Molecular recognition of a bacterial SnoaL-like protein by a nanobody

A surface that mixes acids, bases and exposed hydrocarbon asks a binder to cover nonpolar groups without stripping polar ones of their partners. This site on a bacterial SnoaL-like domain-containing protein posed that problem across helices and an adjoining strand. All structures and effects on binding described here were predicted by computation, not measured.

Target sequence: MTDEQLLGIWNTYQDAWADVPVGERERLLAASVAADVVYTNPLNEGQGLGNLVKHVGGFQVQFPGAHFRTNKLLVQHGQLLAEWTMFNRDGSEFLTAHSYARFNEQGLLVHLAGFWKT

Starting nanobody: QVQLVESGGGSVQAGGSLRLSCAASGVTGYIFGMGWFRQAPGKQREFVAAISLSSGTTYYADSVKGRFTITRDNAKNTMYLQMDSLKPEDTAVYYCNAYEFGPGWEAYDYWGQGTQVTVSS

Folding the sequences together gives this model.
Amino acid sequence: MTDEQLLGIWNTYQDAWADVPVGERERLLAASVAADVVYTNPLNEGQGLGNLVKHVGGFQVQFPGAHFRTNKLLVQHGQLLAEWTMFNRDGSEFLTAHSYARFNEQGLLVHLAGFWKT
Amino acid sequence: QVQLVESGGGSVQAGGSLRLSCAASGVTGYIFGMGWFRQAPGKQREFVAAISLSSGTTYYADSVKGRFTITRDNAKNTMYLQMDSLKPEDTAVYYCNAYEFGPGWEAYDYWGQGTQVTVSS
């Protein structure tokens, strides 16, 4: 996969965490994340695309209008490390944090790990 | 280096419509999104609308939701803002913005020169 393709998949995944209709969230996650994904962060952990859809939807219930902006990426051998900022609905910064992700051979995200202080 | 050129600004009466355009050139990295911000005299620049270039997902400030529509034409590398039901409060300089990851894999914001929109009572 090219760097452009990896960036596009990551950007699509980032869009899924925003305040979008549930059907759009499902489509965005299905387009960026593998069915057998494993995910973990300080709020939750689990596996499977269906569970991730629920987790991301639950996030918007807890933080209405929140959205994310990736600041920096490092990519090597189908893995990425991201620095990102979460913004409140009003555009103020809530926190800056980091994620690890790995792509499978089909170019979909198969491992997602978020790291921040709780 | 990304260069952004806005057009379509002008003066209209309240209730009227305008369509802003933003053409991007000089792209060497990957643009995650494009959008519009505005700045009225004596106020800070504020977010108006954005569109993801990967997914087509659109984002709107609450103050313009339902009245403004952002679209893109990938073939022309151009973004549009259709502004309907304009109010005097929409009077501002409108800036096109692009959010790009360049060769250093860091995000940068690029800005146009701005186009004036004036809505009279």
């Amino acid at each position: 996969m090219t760097d452009e393709q990896l960036l596009g998949i990551w950007n699509t995944y980032q869009d899924a965490w925003a305040d979008v209709p549930v059907g759009e969230r499902e489509r965005l996650l299905a387009a960026s994340v593998a069915a057998d994904v494993v995910y973990t962060n300080p709020l939750n952990e689990g596996q499977g695309l269906g569970n991730l859809v629920k987790h991301v939807g639950g996030f918007q219930v807890q933080f209405p209008g929140a959205h994310f902006r990736t600041n920096k990426l490092l990519v090597q051998h189908g893995q990425l490390l991201a620095e990102w900022t979460m913004f409140n609905r009003d555009g103020s910064e809530f926190l800056t944090a980091h994620s690890y992700a790995r792509f499978n051979e089909q170019g979909l995200l198969v491992h997602l790990a978020g790291f921040w202080k709780t | 280096q990304v260069q952004l050129v806005e057009s379509g600004g002008g003066s209209v009466q309240a209730g009227g419509s305008l369509r802003l355009s933003c053409a991007a050139s000089g792209v060497t990295g990957y643009i995650f999104g494009m959008g519009w911000f505005r700045q009225a005299p004596g106020k800070q620049r504020e977010f108006v609308a954005a569109i993801s270039l990967s997914s087509g997902t659109t984002y709107y400030a609450d103050s313009v939701k339902g009245r403004f529509t952002i679209t893109r034409d990938n073939a022309k590398n151009t973004m549009y803002l259709q502004m309907d039901s304009l109010k005097p409060e929409d009077t501002a300089v409108y800036y096109c913005n692009a959010y790009e990851f360049g060769p250093g894999w860091e995000a940068y914001d690029y800005w146009g020169q701005g186009t004036q929109v004036t809505v009279s009572s």

Numbering ran sequentially along each chain, not by an antibody scheme. Each mutant was made from and compared with the reference, the best nanobody up to that point.

1. Y59D with Y99E sent computed binding far down. Binder Tyr59 had hydrogen-bonded to target Asp15, while binder Tyr99 had rested on target Arg69 and bonded to the Thr70 backbone. The mutant could not be placed reliably, and neither mutation could be blamed alone.

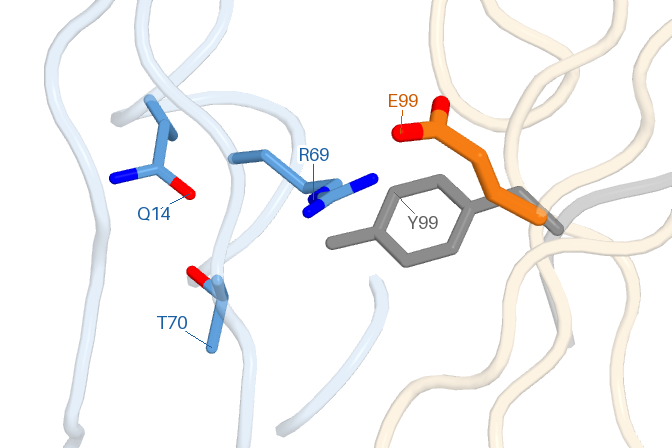
Y99E near target Gln14, Arg69 and Thr70, with the old side chain gray, the new one orange and target residues blue. Each close-up shows one of several predicted models, with close polar atoms joined by dashes; the discussion ignores those that don't recur across predictions.

2. Y30D with T57I gave a far poorer predicted binder. Binder Ile57 reached target Val20 and Leu28, but position 30 gave up target Leu7 and Gly8 and set a carboxylate beside Glu4. Repulsion and lost packing were plausible costs.

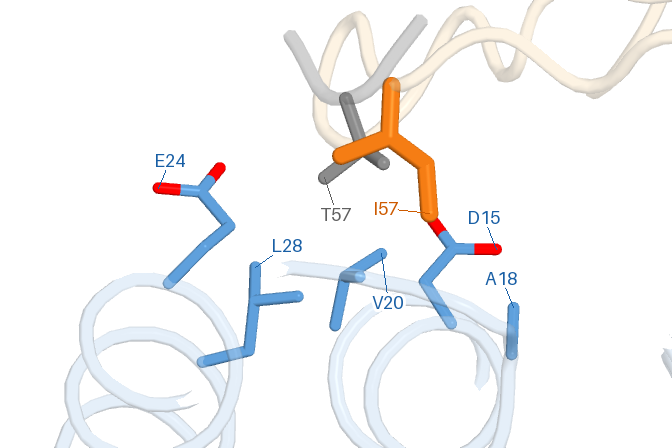
T57I among target Asp15, Ala18, Val20, Glu24 and Leu28.

3. Y59D with W105A scored far below the reference. Binder Trp105 had covered target Asp3, Leu7, Leu73 and Val75, a patch too wide for alanine. With the tyrosine also gone, no dependable binding geometry emerged.

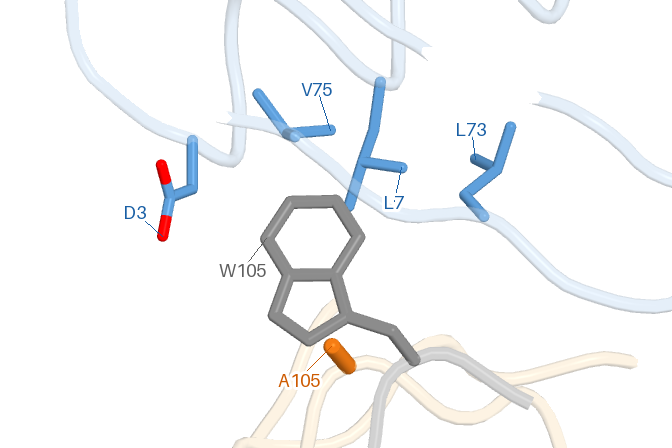
W105A laid onto the earlier pose, with target Asp3, Leu7, Leu73 and Val75.

4. F32Y with Y99E was predicted to impair binding severely. Binder Phe32 had lain against target Leu7, Trp10 and Asn11, but the new contacts were uncertain. Suspicion fell on Y99E, shared with the first mutant.

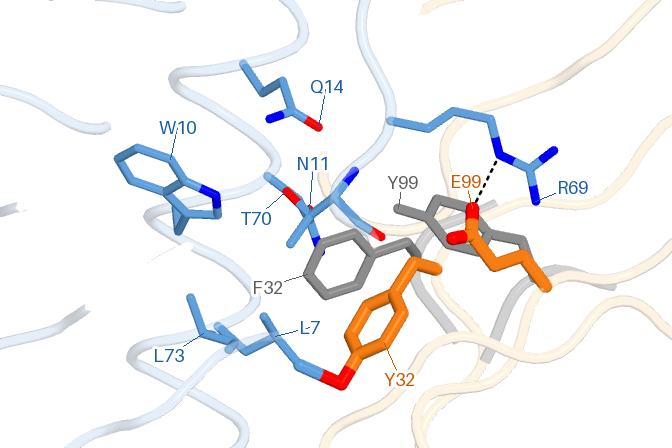
F32Y and Y99E near target Leu7, Trp10, Asn11, Arg69 and Thr70.

5. F32Y with Y59D left predicted affinity about unchanged, and the reference stood. Binder Asp59 made no lasting contact, while the new Tyr32 hydrogen-bonded to target Gln14 and Asp15. One tyrosine may have compensated for the other at Asp15.

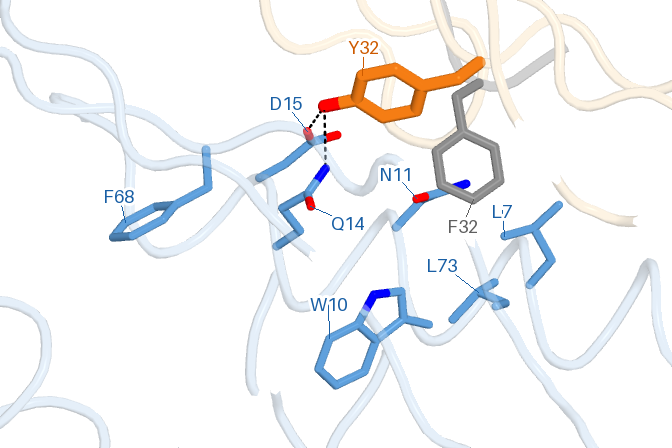
F32Y near target Leu7, Trp10, Asn11, Gln14 and Asp15.

6. G33P with E106D decreased predicted affinity. Binder Pro33 gained a backbone hydrogen bond to target Arg69, but the shorter acid at 106 lost the salt bridge to target Lys72. The nanobody also shifted, obscuring the cause.

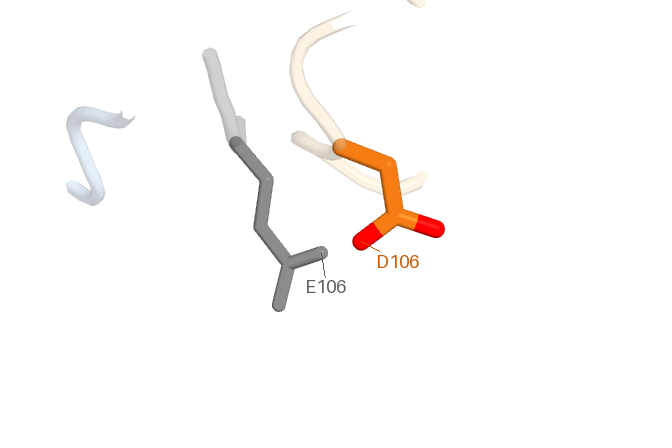
E106D, with the old binder laid onto the new pose.

7. F32Y with E106K made a poorer predicted binder. This time binder Tyr32 bonded to the target's Thr70 backbone and gave up packing against Leu7 and Trp10. Binder Lys106 still touched target Lys72, without the salt bridge. Either loss could have mattered.

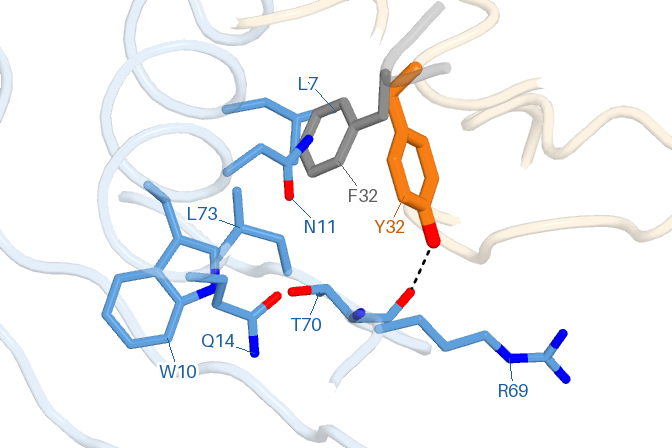
F32Y near target Leu7, Trp10, Asn11 and Thr70.

8. G33R with T57I was predicted to improve binding, and both entered the reference. Binder Ile57 traded a hydrogen bond to target Glu24 for packing against Val20, Glu24 and Leu28, a largely nonpolar patch suited to isoleucine. Binder Arg33 met target Arg69 despite their like charges, where glycine had made no steady contact. The credit could not be divided, although Y30D now looked the likelier liability in the second mutant.

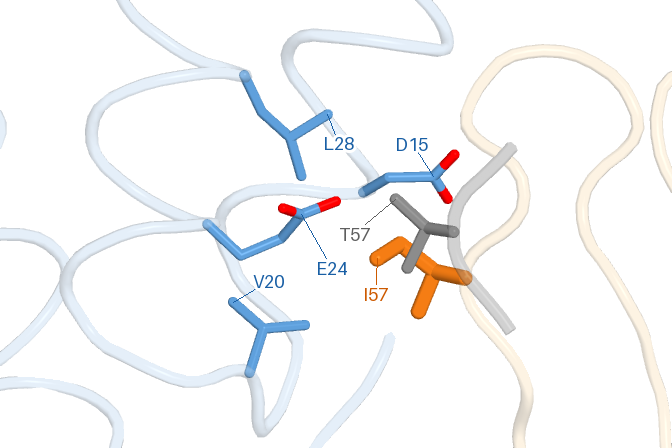
T57I beside target Asp15, Val20, Glu24 and Leu28.

9. With S55R and W105R, computed binding went down steeply. Position 55 lost its hydrogen bond to target Asp15. In a shifted complex, binder Arg105 formed a salt bridge with target Asp3 but abandoned Leu73 and Val75. The ion pair apparently could not repay these losses.

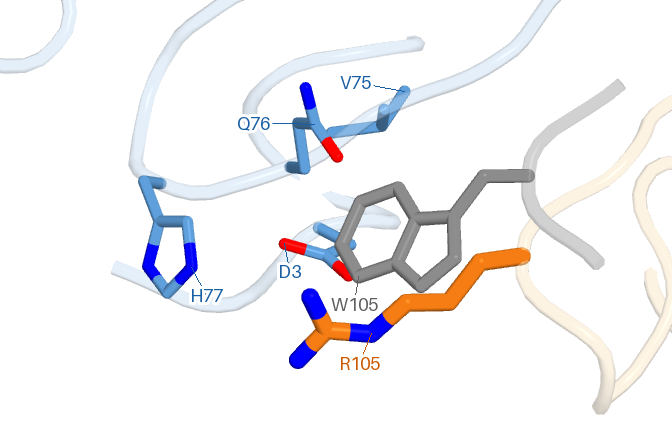
W105R near target Asp3, Val75, Gln76 and His77, with the old binder laid onto the new pose.

10. Y30T with F101N scored about level with the reference and was not kept. Binder Thr30 hydrogen-bonded to target Glu4, while position 101 let go of target Thr70 through Leu73 and only grazed Leu7. The nanobody moved, and new contacts, including a salt bridge from its Lys65 to target Asp19, may have compensated.

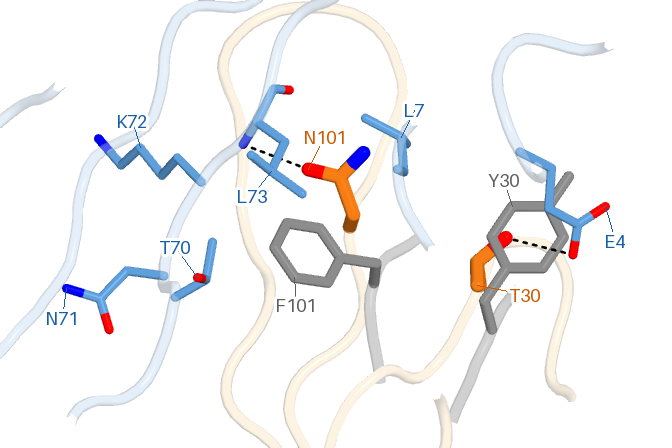
F101N and Y30T with target Glu4, Leu7 and Thr70 through Leu73.

11. S54N made little difference to computed binding and was left behind. Binder Ser54 had touched target Asn11, whereas asparagine hydrogen-bonded to target Thr12 and the Gly8 backbone. These bonds may merely have replaced bonds to water.

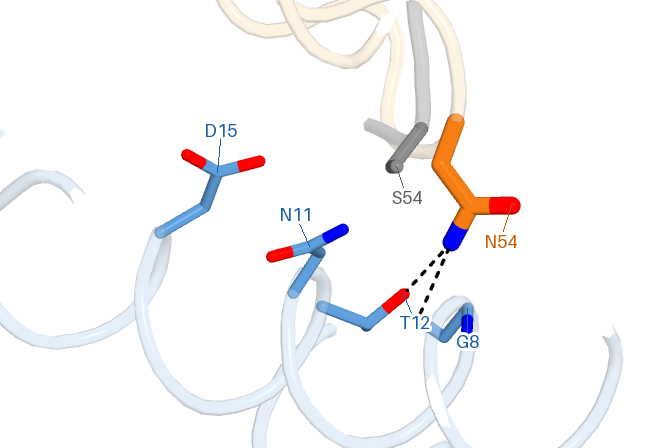
S54N beside target Gly8, Asn11, Thr12 and Asp15.

12. F101I increased predicted affinity and joined the reference. Phenylalanine had spanned target Leu7 and Thr70 through Leu73, of which isoleucine kept only Leu73. However, binder Phe32 and Ser52 regained hydrogen bonds to target Asn11, suggesting that a smaller, still nonpolar side chain let the other loops settle against the helix.

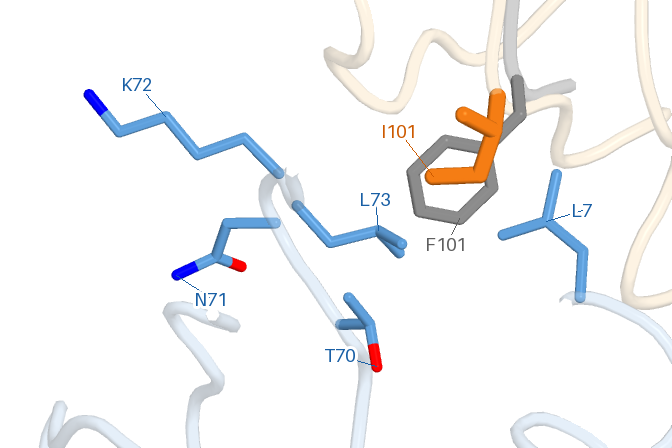
F101I with target Leu7 and Thr70 through Leu73.

13. Y99N produced a far poorer predicted binder. Asparagine scarcely reached target Arg69 and lost the bond to the Thr70 backbone, while binder Phe32 slipped from target Leu7. This single mutation isolated the tyrosine's importance, probably as a packing surface carrying a well-placed hydroxyl.

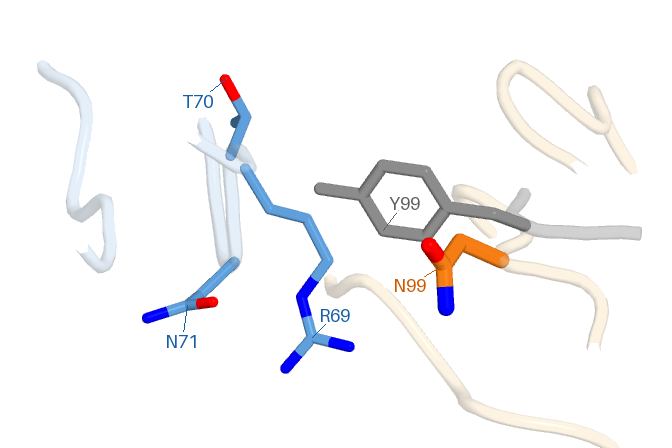
Y99N beside target Arg69, Thr70 and Asn71.

14. Y30F with I57P decreased predicted affinity greatly. Binder Tyr30 had lain along target Glu4, Leu7 and Gly8, and binder Ile57 against target Asp15, Glu24 and Leu28. Proline may have distorted CDR2, but no reliable complex was available to show it.

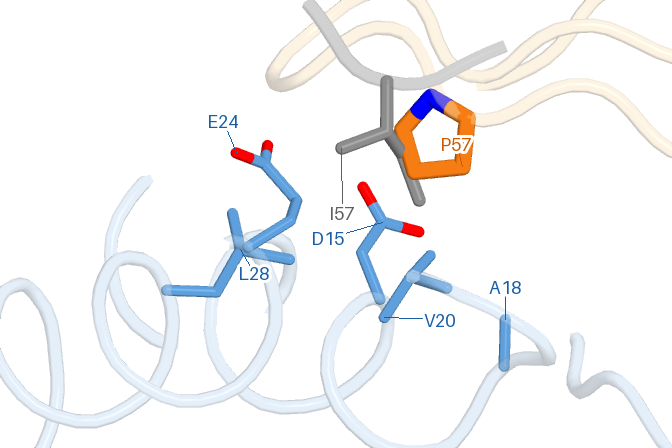
I57P among target Asp15, Ala18, Val20, Glu24 and Leu28.

15. S52Y with E106D scored far below the reference. Binder Ser52 had bonded to both target Asn11 and Asp15, and binder Glu106 had touched target Lys72. A ring might have crowded the serine's niche, though the mutant's placement remained unresolved.

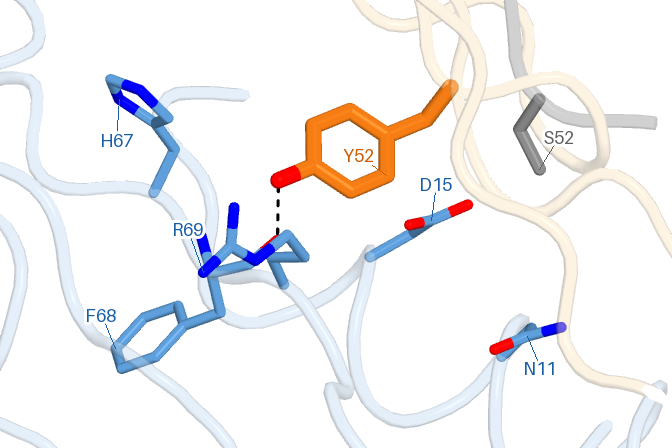
S52Y near target Asn11, Asp15, His67, Phe68 and Arg69.

16. Y99S with W105D was predicted to impair binding heavily. In a displaced complex, binder Ser99 only brushed target Arg69 and Thr70. Binder Asp105 lost target Leu7 and Leu73 and faced the like charge of Asp3. Both changes plausibly hurt.

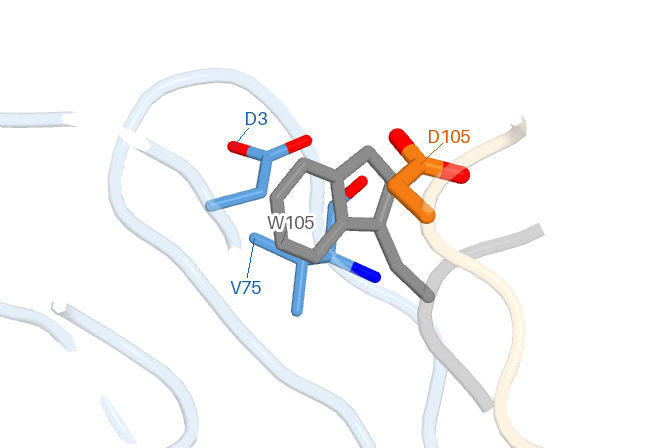
W105D near target Asp3 and Val75, with the old binder laid onto the new pose.

17. I31N drove computed binding far down. Binder Ile31 had made no stable target contact. Asparagine reached target Leu7, but binder Tyr30 and Phe32 both lost that leucine, so the isoleucine may have supported the shape of CDR1.

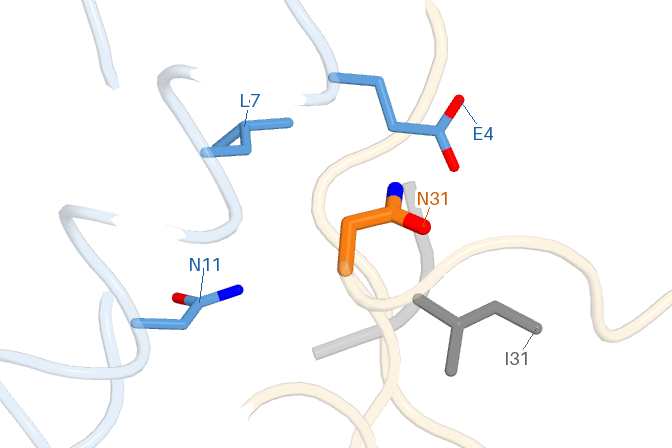
I31N near target Glu4, Leu7 and Asn11.

18. E100R with E106K gave a better predicted binder, which became the reference. Position 100 had no steady target contact before or after, and position 106 went from lying against target Lys72 to skimming Asn71 and Lys72. Contacts did not explain the gain. Long-range attraction to the target's acids was possible, although E106K had accompanied a decline when paired with F32Y.

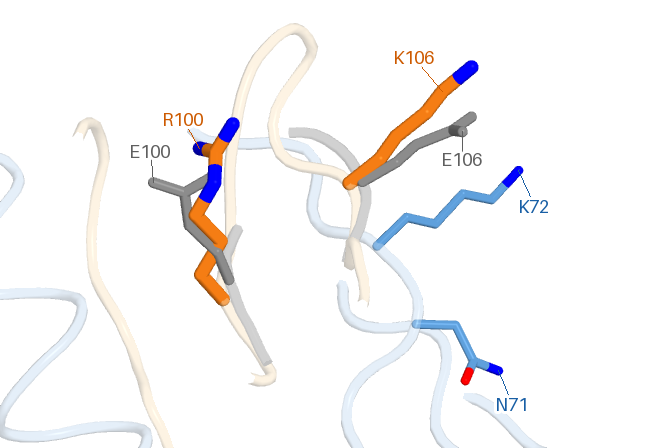
E106K and E100R with target Asn71 and Lys72.

19. With I31N and Y99M, predicted affinity decreased sharply. Binder Met99 still touched target Arg69 but lacked a hydroxyl for the Thr70 backbone. Binder Asn31 bonded to the target's Glu4 backbone as the nanobody shifted and its Tyr30 and Phe32 again left target Leu7. Since I31N had been costly alone, methionine's share was unclear.

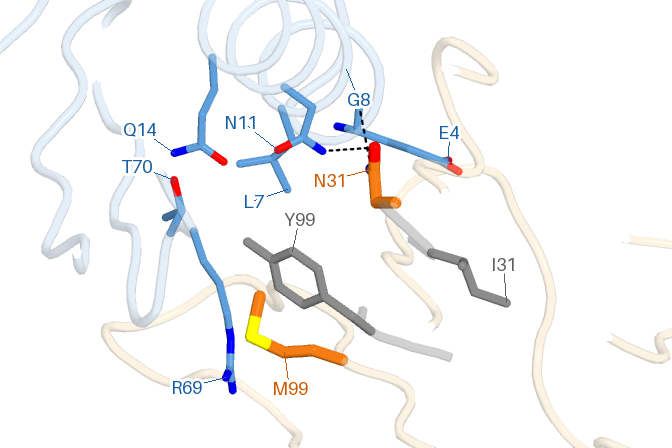
Y99M and I31N near target Glu4, Leu7, Arg69 and Thr70.

The best design was mutant 18, carrying G33R, T57I, E100R, F101I and E106K. It was a far better predicted binder than the start, with a confidently modelled interface.

Final sequence: QVQLVESGGGSVQAGGSLRLSCAASGVTGYIFRMGWFRQAPGKQREFVAAISLSSGITYYADSVKGRFTITRDNAKNTMYLQMDSLKPEDTAVYYCNAYRIGPGWKAYDYWGQGTQVTVSS

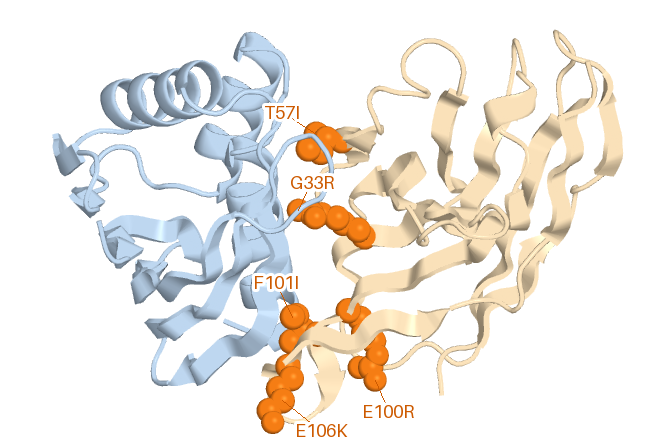
The final complex, target pale blue and binder pale orange, with side chains that differ from the start as orange spheres.

On the helical side, the predictions favored nonpolar cover beside compact polar groups. Binder Tyr30 and Phe32 covered target Leu7, apparently supported by binder Ile31. Binder Ser52, Ser54, Ser55 and Tyr59 supplied hydrogen bonds around target Asn11 and Asp15, while binder Ile57 met target Val20 and Leu28. In the final model, binder Arg33 paired with target Asp15 and bonded to the Phe68 backbone.

Along the strand, the predictions favored tyrosine at binder position 99 for target Arg69 and Thr70, isoleucine over phenylalanine at 101, and tryptophan at 105 for target Leu7, Leu73 and Val75, though that tryptophan was only replaced in double mutants. Backbone hydrogen bonds joined binder Trp105 and Ala107 to the strand, and binder Asp109 and Asp62 formed salt bridges with target Arg69 and the loop residue Arg89, respectively. Basic residues at binder positions 100 and 106 were favored as a pair.

The predictions argued most directly against asparagine at binder positions 31 and 99. Paired mutations also cautioned against acids at 30, 99 and 105, bulk at 52 and proline at 57. Extra hydrogen bonds or salt bridges did not by themselves ensure better computed binding.